Fitting a minibinder to an adhesin GIN domain

The chemical problem at this site was to cover exposed isoleucine, leucine and tyrosine side chains while accommodating the charged and polar groups around them. The target was an auto-transporter adhesin head GIN domain-containing protein from Bacteroidota, possibly just one domain of it, and the binder was a helical protein of 88 residues. All structures and binding effects here were computed, and none was measured.

Target sequence: MNKVLVLLVLLFLSTFSWAQKDIDFTYEFNRDDSNPNIVNVTAEIINNLSEDIYFLSESCNELDYYLTTTSDSAEILILIHCNATFPKKIELKANSSYEFETIIKLNGDIKKVGLNLNLVKLKGGAEVEGKLIDAIIKANTESTLMLEGPIKKMK

Starting binder: MNFEEALKDIIEDLKKLSDEELDELAEYLDELDPDAYERLSDRVKEIFEELKEKFKKSFNIPDGLADLVFRSWLREQVEEIRKERKNQ

The two are predicted to dock like this:
Amino acid sequence: MNKVLVLLVLLFLSTFSWAQKDIDFTYEFNRDDSNPNIVNVTAEIINNLSEDIYFLSESCNELDYYLTTTSDSAEILILIHCNATFPKKIELKANSSYEFETIIKLNGDIKKVGLNLNLVKLKGGAEVEGKLIDAIIKANTESTLMLEGPIKKMK
Amino acid sequence: MNFEEALKDIIEDLKKLSDEELDELAEYLDELDPDAYERLSDRVKEIFEELKEKFKKSFNIPDGLADLVFRSWLREQVEEIRKERKNQ
């Protein structure tokens, strides 16, 4: 009887230790030495699922338009302004991560900030072609994924 | 309103613009200068923002992406209407 109970507790604890978010979003901030109002961001989306997932992107800026900050005094710096862009697909393989870079411009004296990433999911294996608006229509915009990143201090 | 109805409604609104208003809007939509918006007349600014609101209410996508897609799509619609008016 006691050995059976111990085994059940161990099985329960082992399943509990494996619980984690399906998709994680995190980053590191690094100030630009030459301009302290410019913060370089190395970001990572982590797929803890056992299946591949896919996101819509666009040819001018990778994911910059999908980001927001938690502060009105910190904005995502868009370096390339395009009046035409093409849809792209980002693949995030099972049990893997996707790394990307972006830039925060500080317009005030803030000590900490977080990033939010609102992704447009694509159905598995879907090809993206043609115009960006058509890709969005085909993606069924109700399939968005909001990822809230951690609040971090500006270094 | 579903996105198909919203897009048709925006096109109908564009067709009500004068040649001068369409030309001003077309010039703005082709412009890469981020300060170009401030040079728009108040009338064209109002039109642009009303159409953008209709568009964004119809799509559940991130705001930055919506702005990009709307500008690209609107540029094409304005070009089509201007071309049609020249053929009449």

Each trial made replacements in the template, the best binder so far, and was compared with it.

With p.Leu68His, in helix 5, predicted affinity rose. The leucine had lain against target Glu58, Tyr65 and Thr85; the histidine kept Tyr65 and hydrogen-bonded to Glu58. Giving that carboxylate a polar partner was the likely benefit, and this variant became the template.

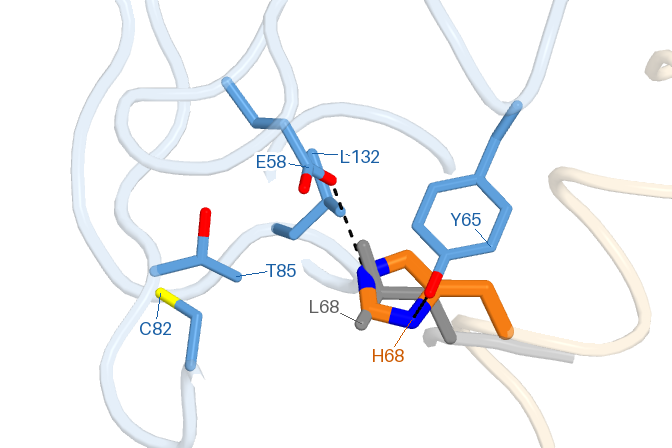
The p.Leu68His replacement near target Glu58, Tyr65 and Thr85, with the old side chain gray, the new one orange and target residues blue. These views use one predicted model apiece and draw its polar contacts as dashes; the text goes by what most predictions agree on, which may be fewer bonds.

The combination p.Phe3Tyr + p.Leu32Ala + p.Phe59Ser made the modelled interface deteriorate sharply. In helix 1, Tyr3 still met target Ile137. In the loops, however, Ala32 let go of target His81, and Ser59 gave up the phenylalanine's contacts with target Ile136, Ile137 and Asn140. Uncovering the isoleucines was a plausible cost, though not isolated here.

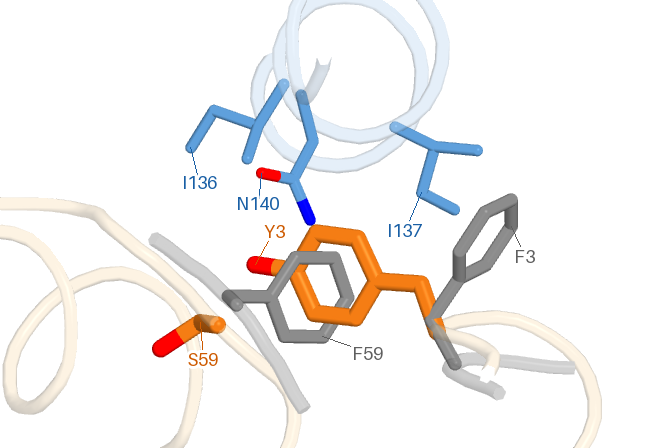
The p.Phe3Tyr and p.Phe59Ser replacements with target Ile136, Ile137 and Asn140.

Predicted affinity was essentially unchanged by p.Arg75Tyr, so the template stayed. This helix 5 arginine had only grazed target Asn83, and the tyrosine found no lasting partner.

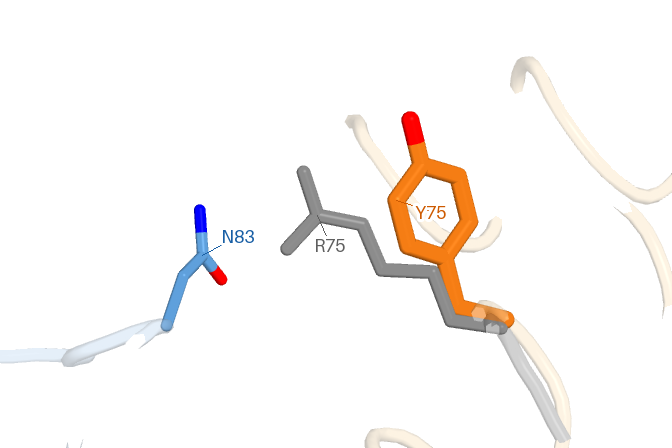
The p.Arg75Tyr replacement beside target Asn83.

After p.Leu32Phe + p.Phe59Tyr + p.Glu76Asp, predicted affinity fell. Phe32 retained target His81, and Asp76 preserved helix 5's salt bridge to target Lys131. Tyr59 hydrogen-bonded to the backbone of target Ile136 and reached Thr141, but left Ile137 and Asn140. The new bond may not have repaid the lost packing, although the shorter acid or bulkier Phe32 could also have contributed.

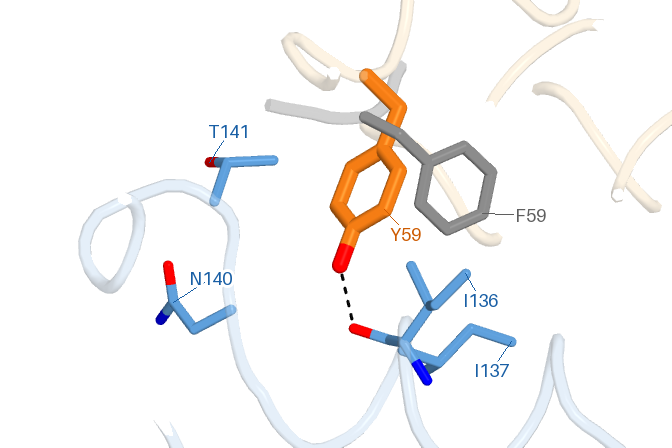
The p.Phe59Tyr replacement among target Ile136, Ile137, Asn140 and Thr141.

The trial of p.Leu7Phe + p.Phe59Pro + p.Trp73Tyr left predicted affinity about level and was not carried forward. Position 7, in helix 1, lost its faint contact with target Ile137, Pro59 merely brushed target Thr141, and Tyr73, in helix 5, loosened the hold on target Ile133. The binder also shifted, bringing its Phe3 onto target Ile133 and its Asn60 onto target Ile137, which perhaps compensated for the missing ring at 59.

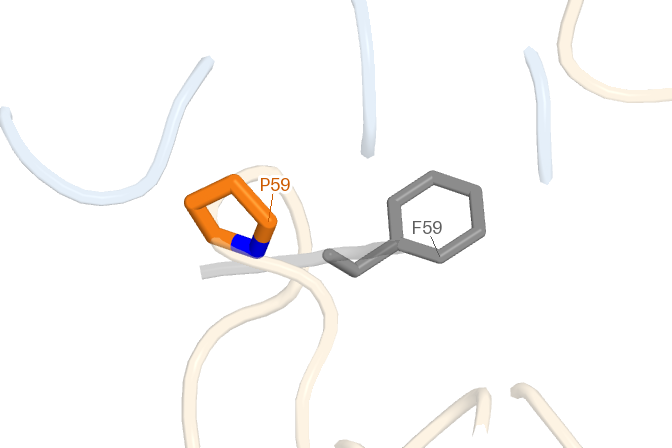
The p.Phe59Pro replacement, with the old binder laid onto the new pose and no target residue close enough to draw.

Nor did p.Glu79Met appreciably move predicted affinity. Neither side chain at this helix 5 position made steady contact with the target, and the glutamate stayed.

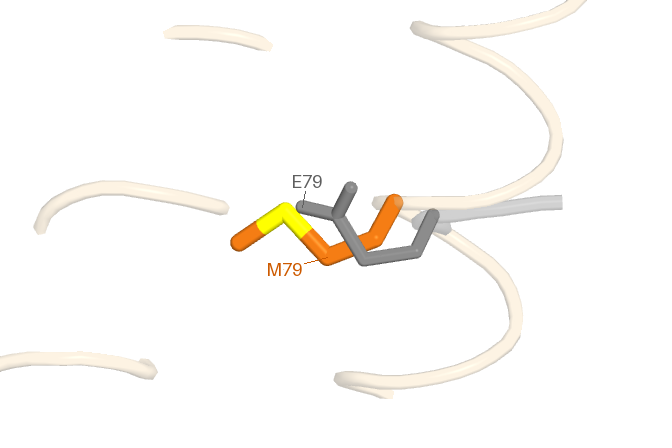
The p.Glu79Met replacement, with no target residue near enough to show.

With p.Trp73Phe + p.Arg75Ile + p.Glu76Val, the modelled interface deteriorated severely. The binder could no longer be placed reliably, so new contacts could not be read. Trp73 had covered target Ile133, and Glu76 had paired with target Lys131. Valine cannot form that salt bridge, which may have been part of the cost.

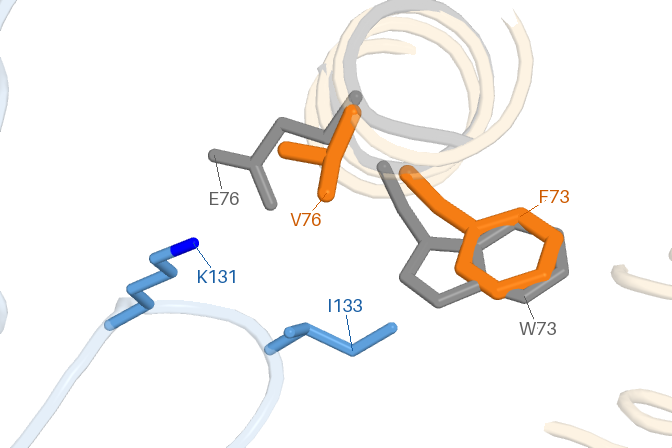
The p.Trp73Phe and p.Glu76Val replacements, laid onto the earlier pose beside target Lys131 and Ile133.

A large fall in predicted affinity followed p.Leu65Phe. This helix 5 leucine had nestled against target Tyr65, Tyr66 and Ile136, with a main-chain hydrogen bond to Tyr65. Phenylalanine kept that packing and added target Leu132, but the hydrogen bond disappeared and binder Val69 left target Ile133. The rigid ring probably wedged the helix out of its seat.

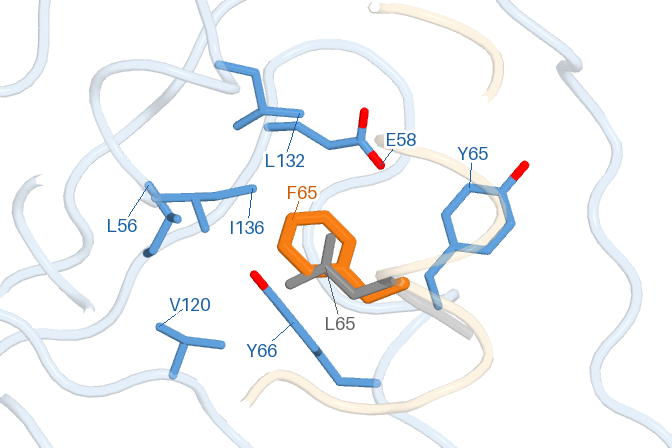
The p.Leu65Phe replacement amid target Tyr65, Tyr66, Leu132 and Ile136.

The modelled interface improved with p.Phe3Gln + p.Pro62Ala + p.Leu65Met, and all three entered the template. Gln3 still met target Ile137, while Ala62, in the loop before helix 5, kept target Tyr66 but released Asn118. Met65 gave up target Ile136 yet preserved both tyrosine contacts and the main-chain bond, and binder Arg75 settled against target Asn83. Flexible methionine may have suited the space, but the contacts did not clearly explain the gain.

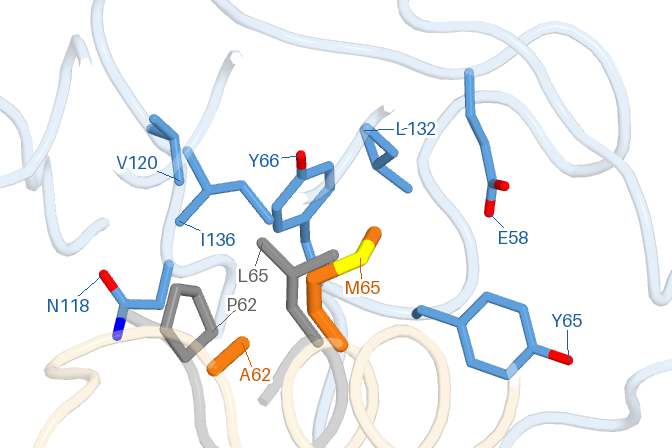
The p.Leu65Met and p.Pro62Ala replacements near target Tyr65, Tyr66, Asn118 and Ile136.

On introducing p.Glu4Phe + p.Gly64Tyr + p.Arg75Gln, predicted affinity fell steeply, and no dependable pose emerged. Glu4, in helix 1, had skimmed target Ile137, and Arg75 had rested on target Asn83. Gly64, in helix 5, had lain just beside target Tyr65, where a large ring may have found no room, though this was not tested alone.

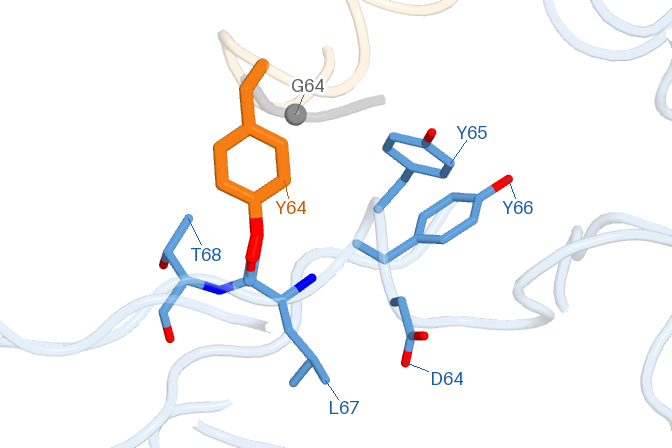
The p.Gly64Tyr replacement beside target Asp64, Tyr65 and Tyr66.

Under p.Leu32Ala + p.Phe59Asn + p.Ser72Lys, the modelled interface deteriorated greatly, again leaving the placement uncertain. Leu32 had touched target His81, Phe59 had spanned target Ile133, Ile136 and Ile137, and Ser72, in helix 5, had hydrogen-bonded to the backbone of target Asn83. Asparagine would be a poor cover for isoleucines, and lysine might be too long to reproduce the serine's bond.

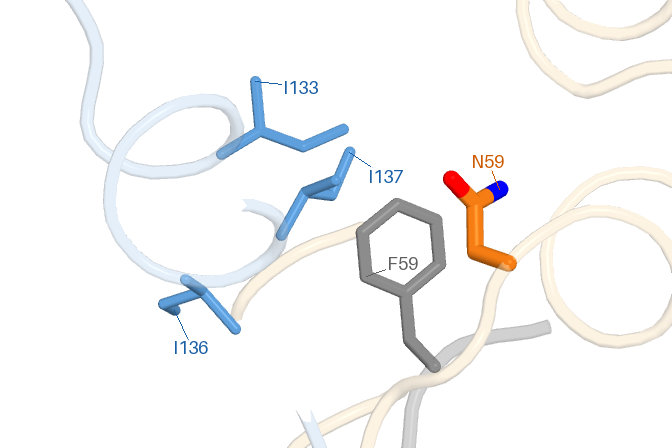
The p.Phe59Asn replacement with target Ile133, Ile136 and Ile137.

Alone, p.Leu32Ser made little difference to predicted affinity and was not retained. The contact with target His81 vanished, suggesting that it was dispensable and that the earlier losses involving p.Leu32Ala arose mainly from the accompanying replacements.

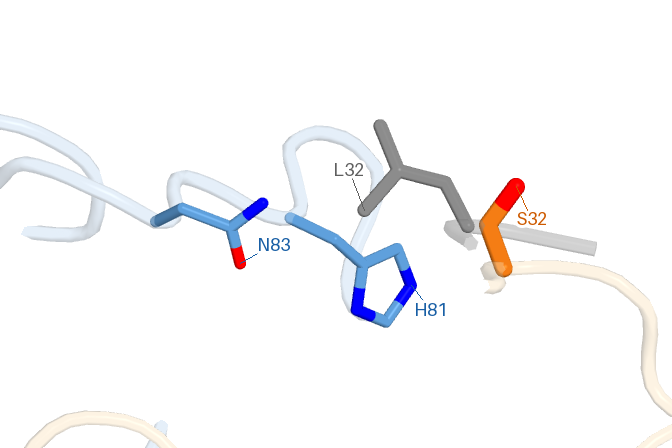
The p.Leu32Ser replacement near target His81 and Asn83.

Predicted affinity fell with p.Val69Ile + p.Trp73Met + p.Arg75Gln, all in helix 5. Val69 had touched target Leu132, Ile133 and Ile136, whereas the larger isoleucine reached only Ile136. Met73 kept target Ile133, and Gln75 drew back from target Asn83. Binder Glu80 gained a salt bridge to target Lys131, but Met65 lost its main-chain bond and Ile61 and Ala62 lost packing, as though extra bulk had displaced the helix.

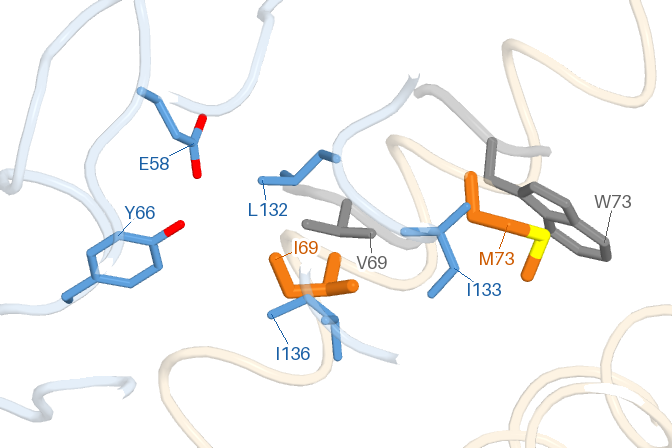
The p.Val69Ile and p.Trp73Met replacements near target Leu132, Ile133 and Ile136.

The loop replacements p.Leu32Tyr + p.Asn60Thr + p.Ala62Tyr caused the modelled interface to deteriorate. Tyr32 stayed with target His81, and position 60 traded a marginal contact with target Thr144 for one with Thr141. Tyr62 hydrogen-bonded to the target backbone at Tyr65, Tyr66 and Leu67. Yet binder Met65 lost its own backbone bond and Ile61 left target Ile136, so the new bonds may have come at the expense of the existing fit.

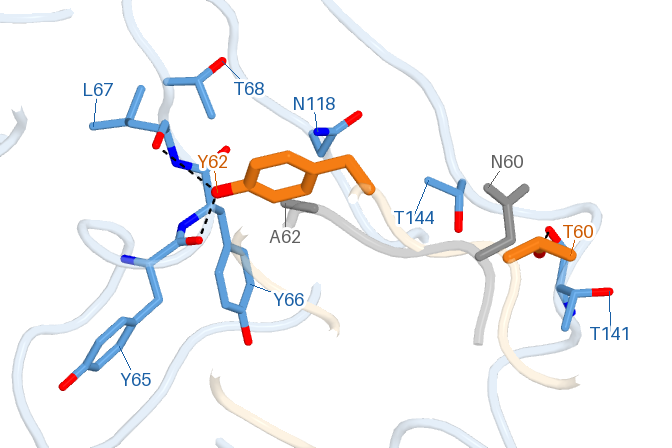
The p.Ala62Tyr and p.Asn60Thr replacements with target Tyr65, Tyr66, Leu67, Thr141 and Thr144.

For p.Val69Ala + p.Ser72Asn + p.Gln77Glu, predicted affinity rose, making this the template. Ala69 kept only light contact with target Leu132 and Ile136, while binder Met65 now reached Leu132. Asn72 maintained the bond to the backbone of target Asn83 and added packing against Thr85. Position 77, also in helix 5, had no steady contact before or after. A smaller residue at 69 may have let the helix settle, although no replacement could be credited alone.

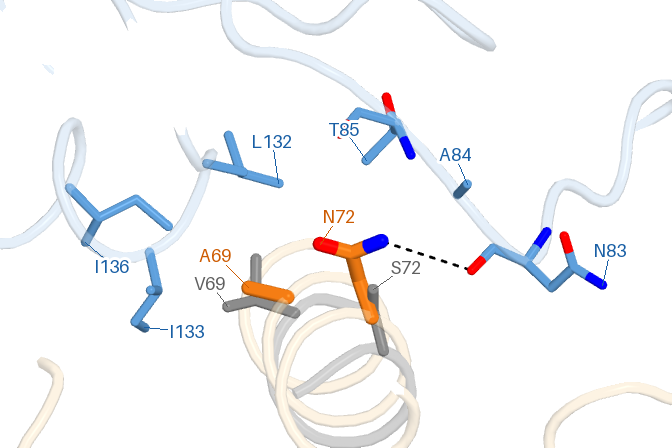
The p.Val69Ala and p.Ser72Asn replacements near target Asn83, Thr85, Leu132 and Ile136.

The single replacement p.Phe59Ala sent predicted affinity sharply down, leaving no trustworthy pose. A methyl group could hardly cover target Ile133, Ile136 and Ile137 as the ring had, which supported reading Phe59 as a hydrophobic anchor in this binding arrangement.

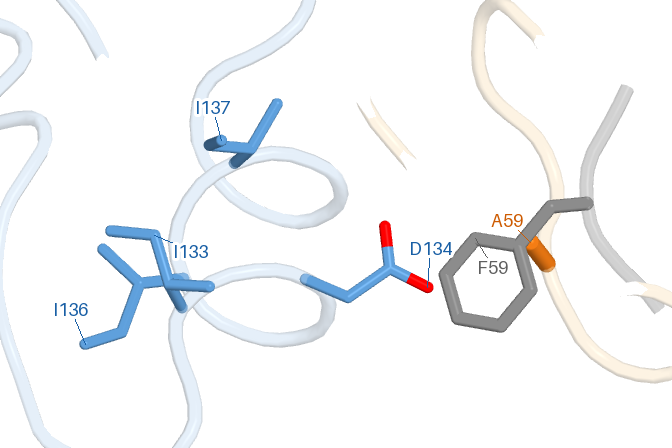
The p.Phe59Ala replacement facing target Ile133, Ile136 and Ile137.

The modelled interface also deteriorated drastically with p.Ile61Ala, and the docking became uncertain. This loop isoleucine had fitted against target Val120, Ile136 and Thr141, and trimming it presumably left a nonpolar gap.

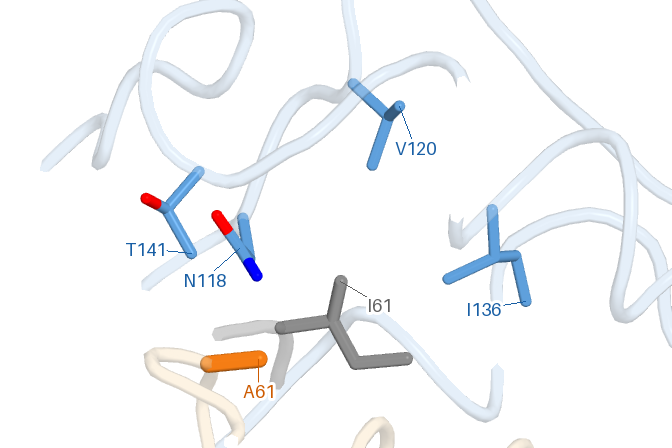
The p.Ile61Ala replacement among target Val120, Ile136 and Thr141.

With p.Leu32Gly + p.Trp73Phe + p.Glu76Gln, predicted affinity fell. Gly32 lost target His81, Phe73 scarcely reached target Ile133, and neutral Gln76 stayed against target Lys131 without the salt bridge. Since serine had been tolerated at 32, the smaller ring and missing charge were likelier causes, though glycine could have loosened the loop.

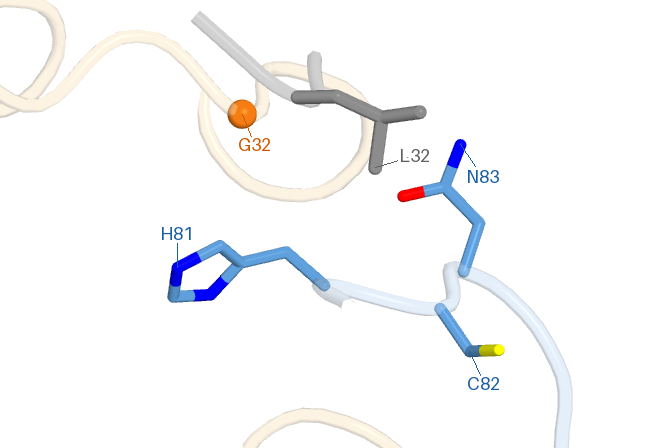
The p.Leu32Gly replacement near target His81, Cys82 and Asn83.

The best design therefore carried p.Phe3Gln + p.Pro62Ala + p.Leu65Met + p.Leu68His + p.Val69Ala + p.Ser72Asn + p.Gln77Glu. Its predicted affinity was far above that of the start, and its interface was modelled with confidence, with binder Gln3 also hydrogen-bonding to target Thr141.

Final binder: MNQEEALKDIIEDLKKLSDEELDELAEYLDELDPDAYERLSDRVKEIFEELKEKFKKSFNIADGMADHAFRNWLREEVEEIRKERKNQ

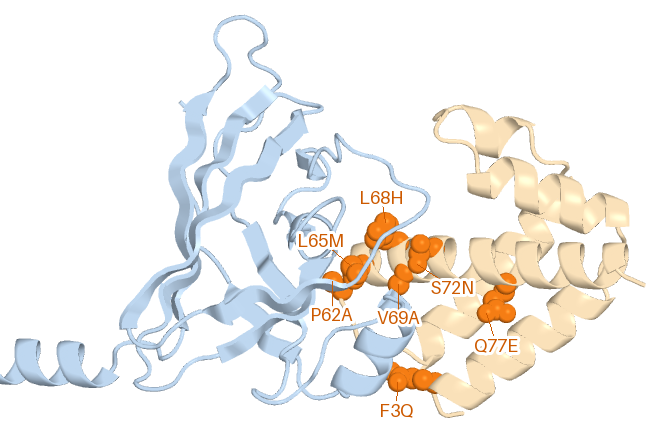
The final complex, with the target pale blue, the binder pale orange and side chains differing from the start as orange spheres.

For this target, the predictions favored substantial hydrophobic side chains at binder Phe59 and Ile61, covering the target's isoleucine-rich helix and Val120, and a hydrogen-bonding histidine at 68 facing target Glu58. With support only from combined replacements, they also favored flexible methionine at 65, small residues at 62 and 69, asparagine at 72 for the backbone of target Asn83, tryptophan at 73 over target Ile133, and glutamate at 76 opposite target Lys131. Binder positions 32, 75 and 79 tolerated the single replacements tried. The changes to avoid were trimming 59 or 61, placing phenylalanine at 65 and, less certainly, adding bulk at 62, 64 or 69 or removing the charge at 76.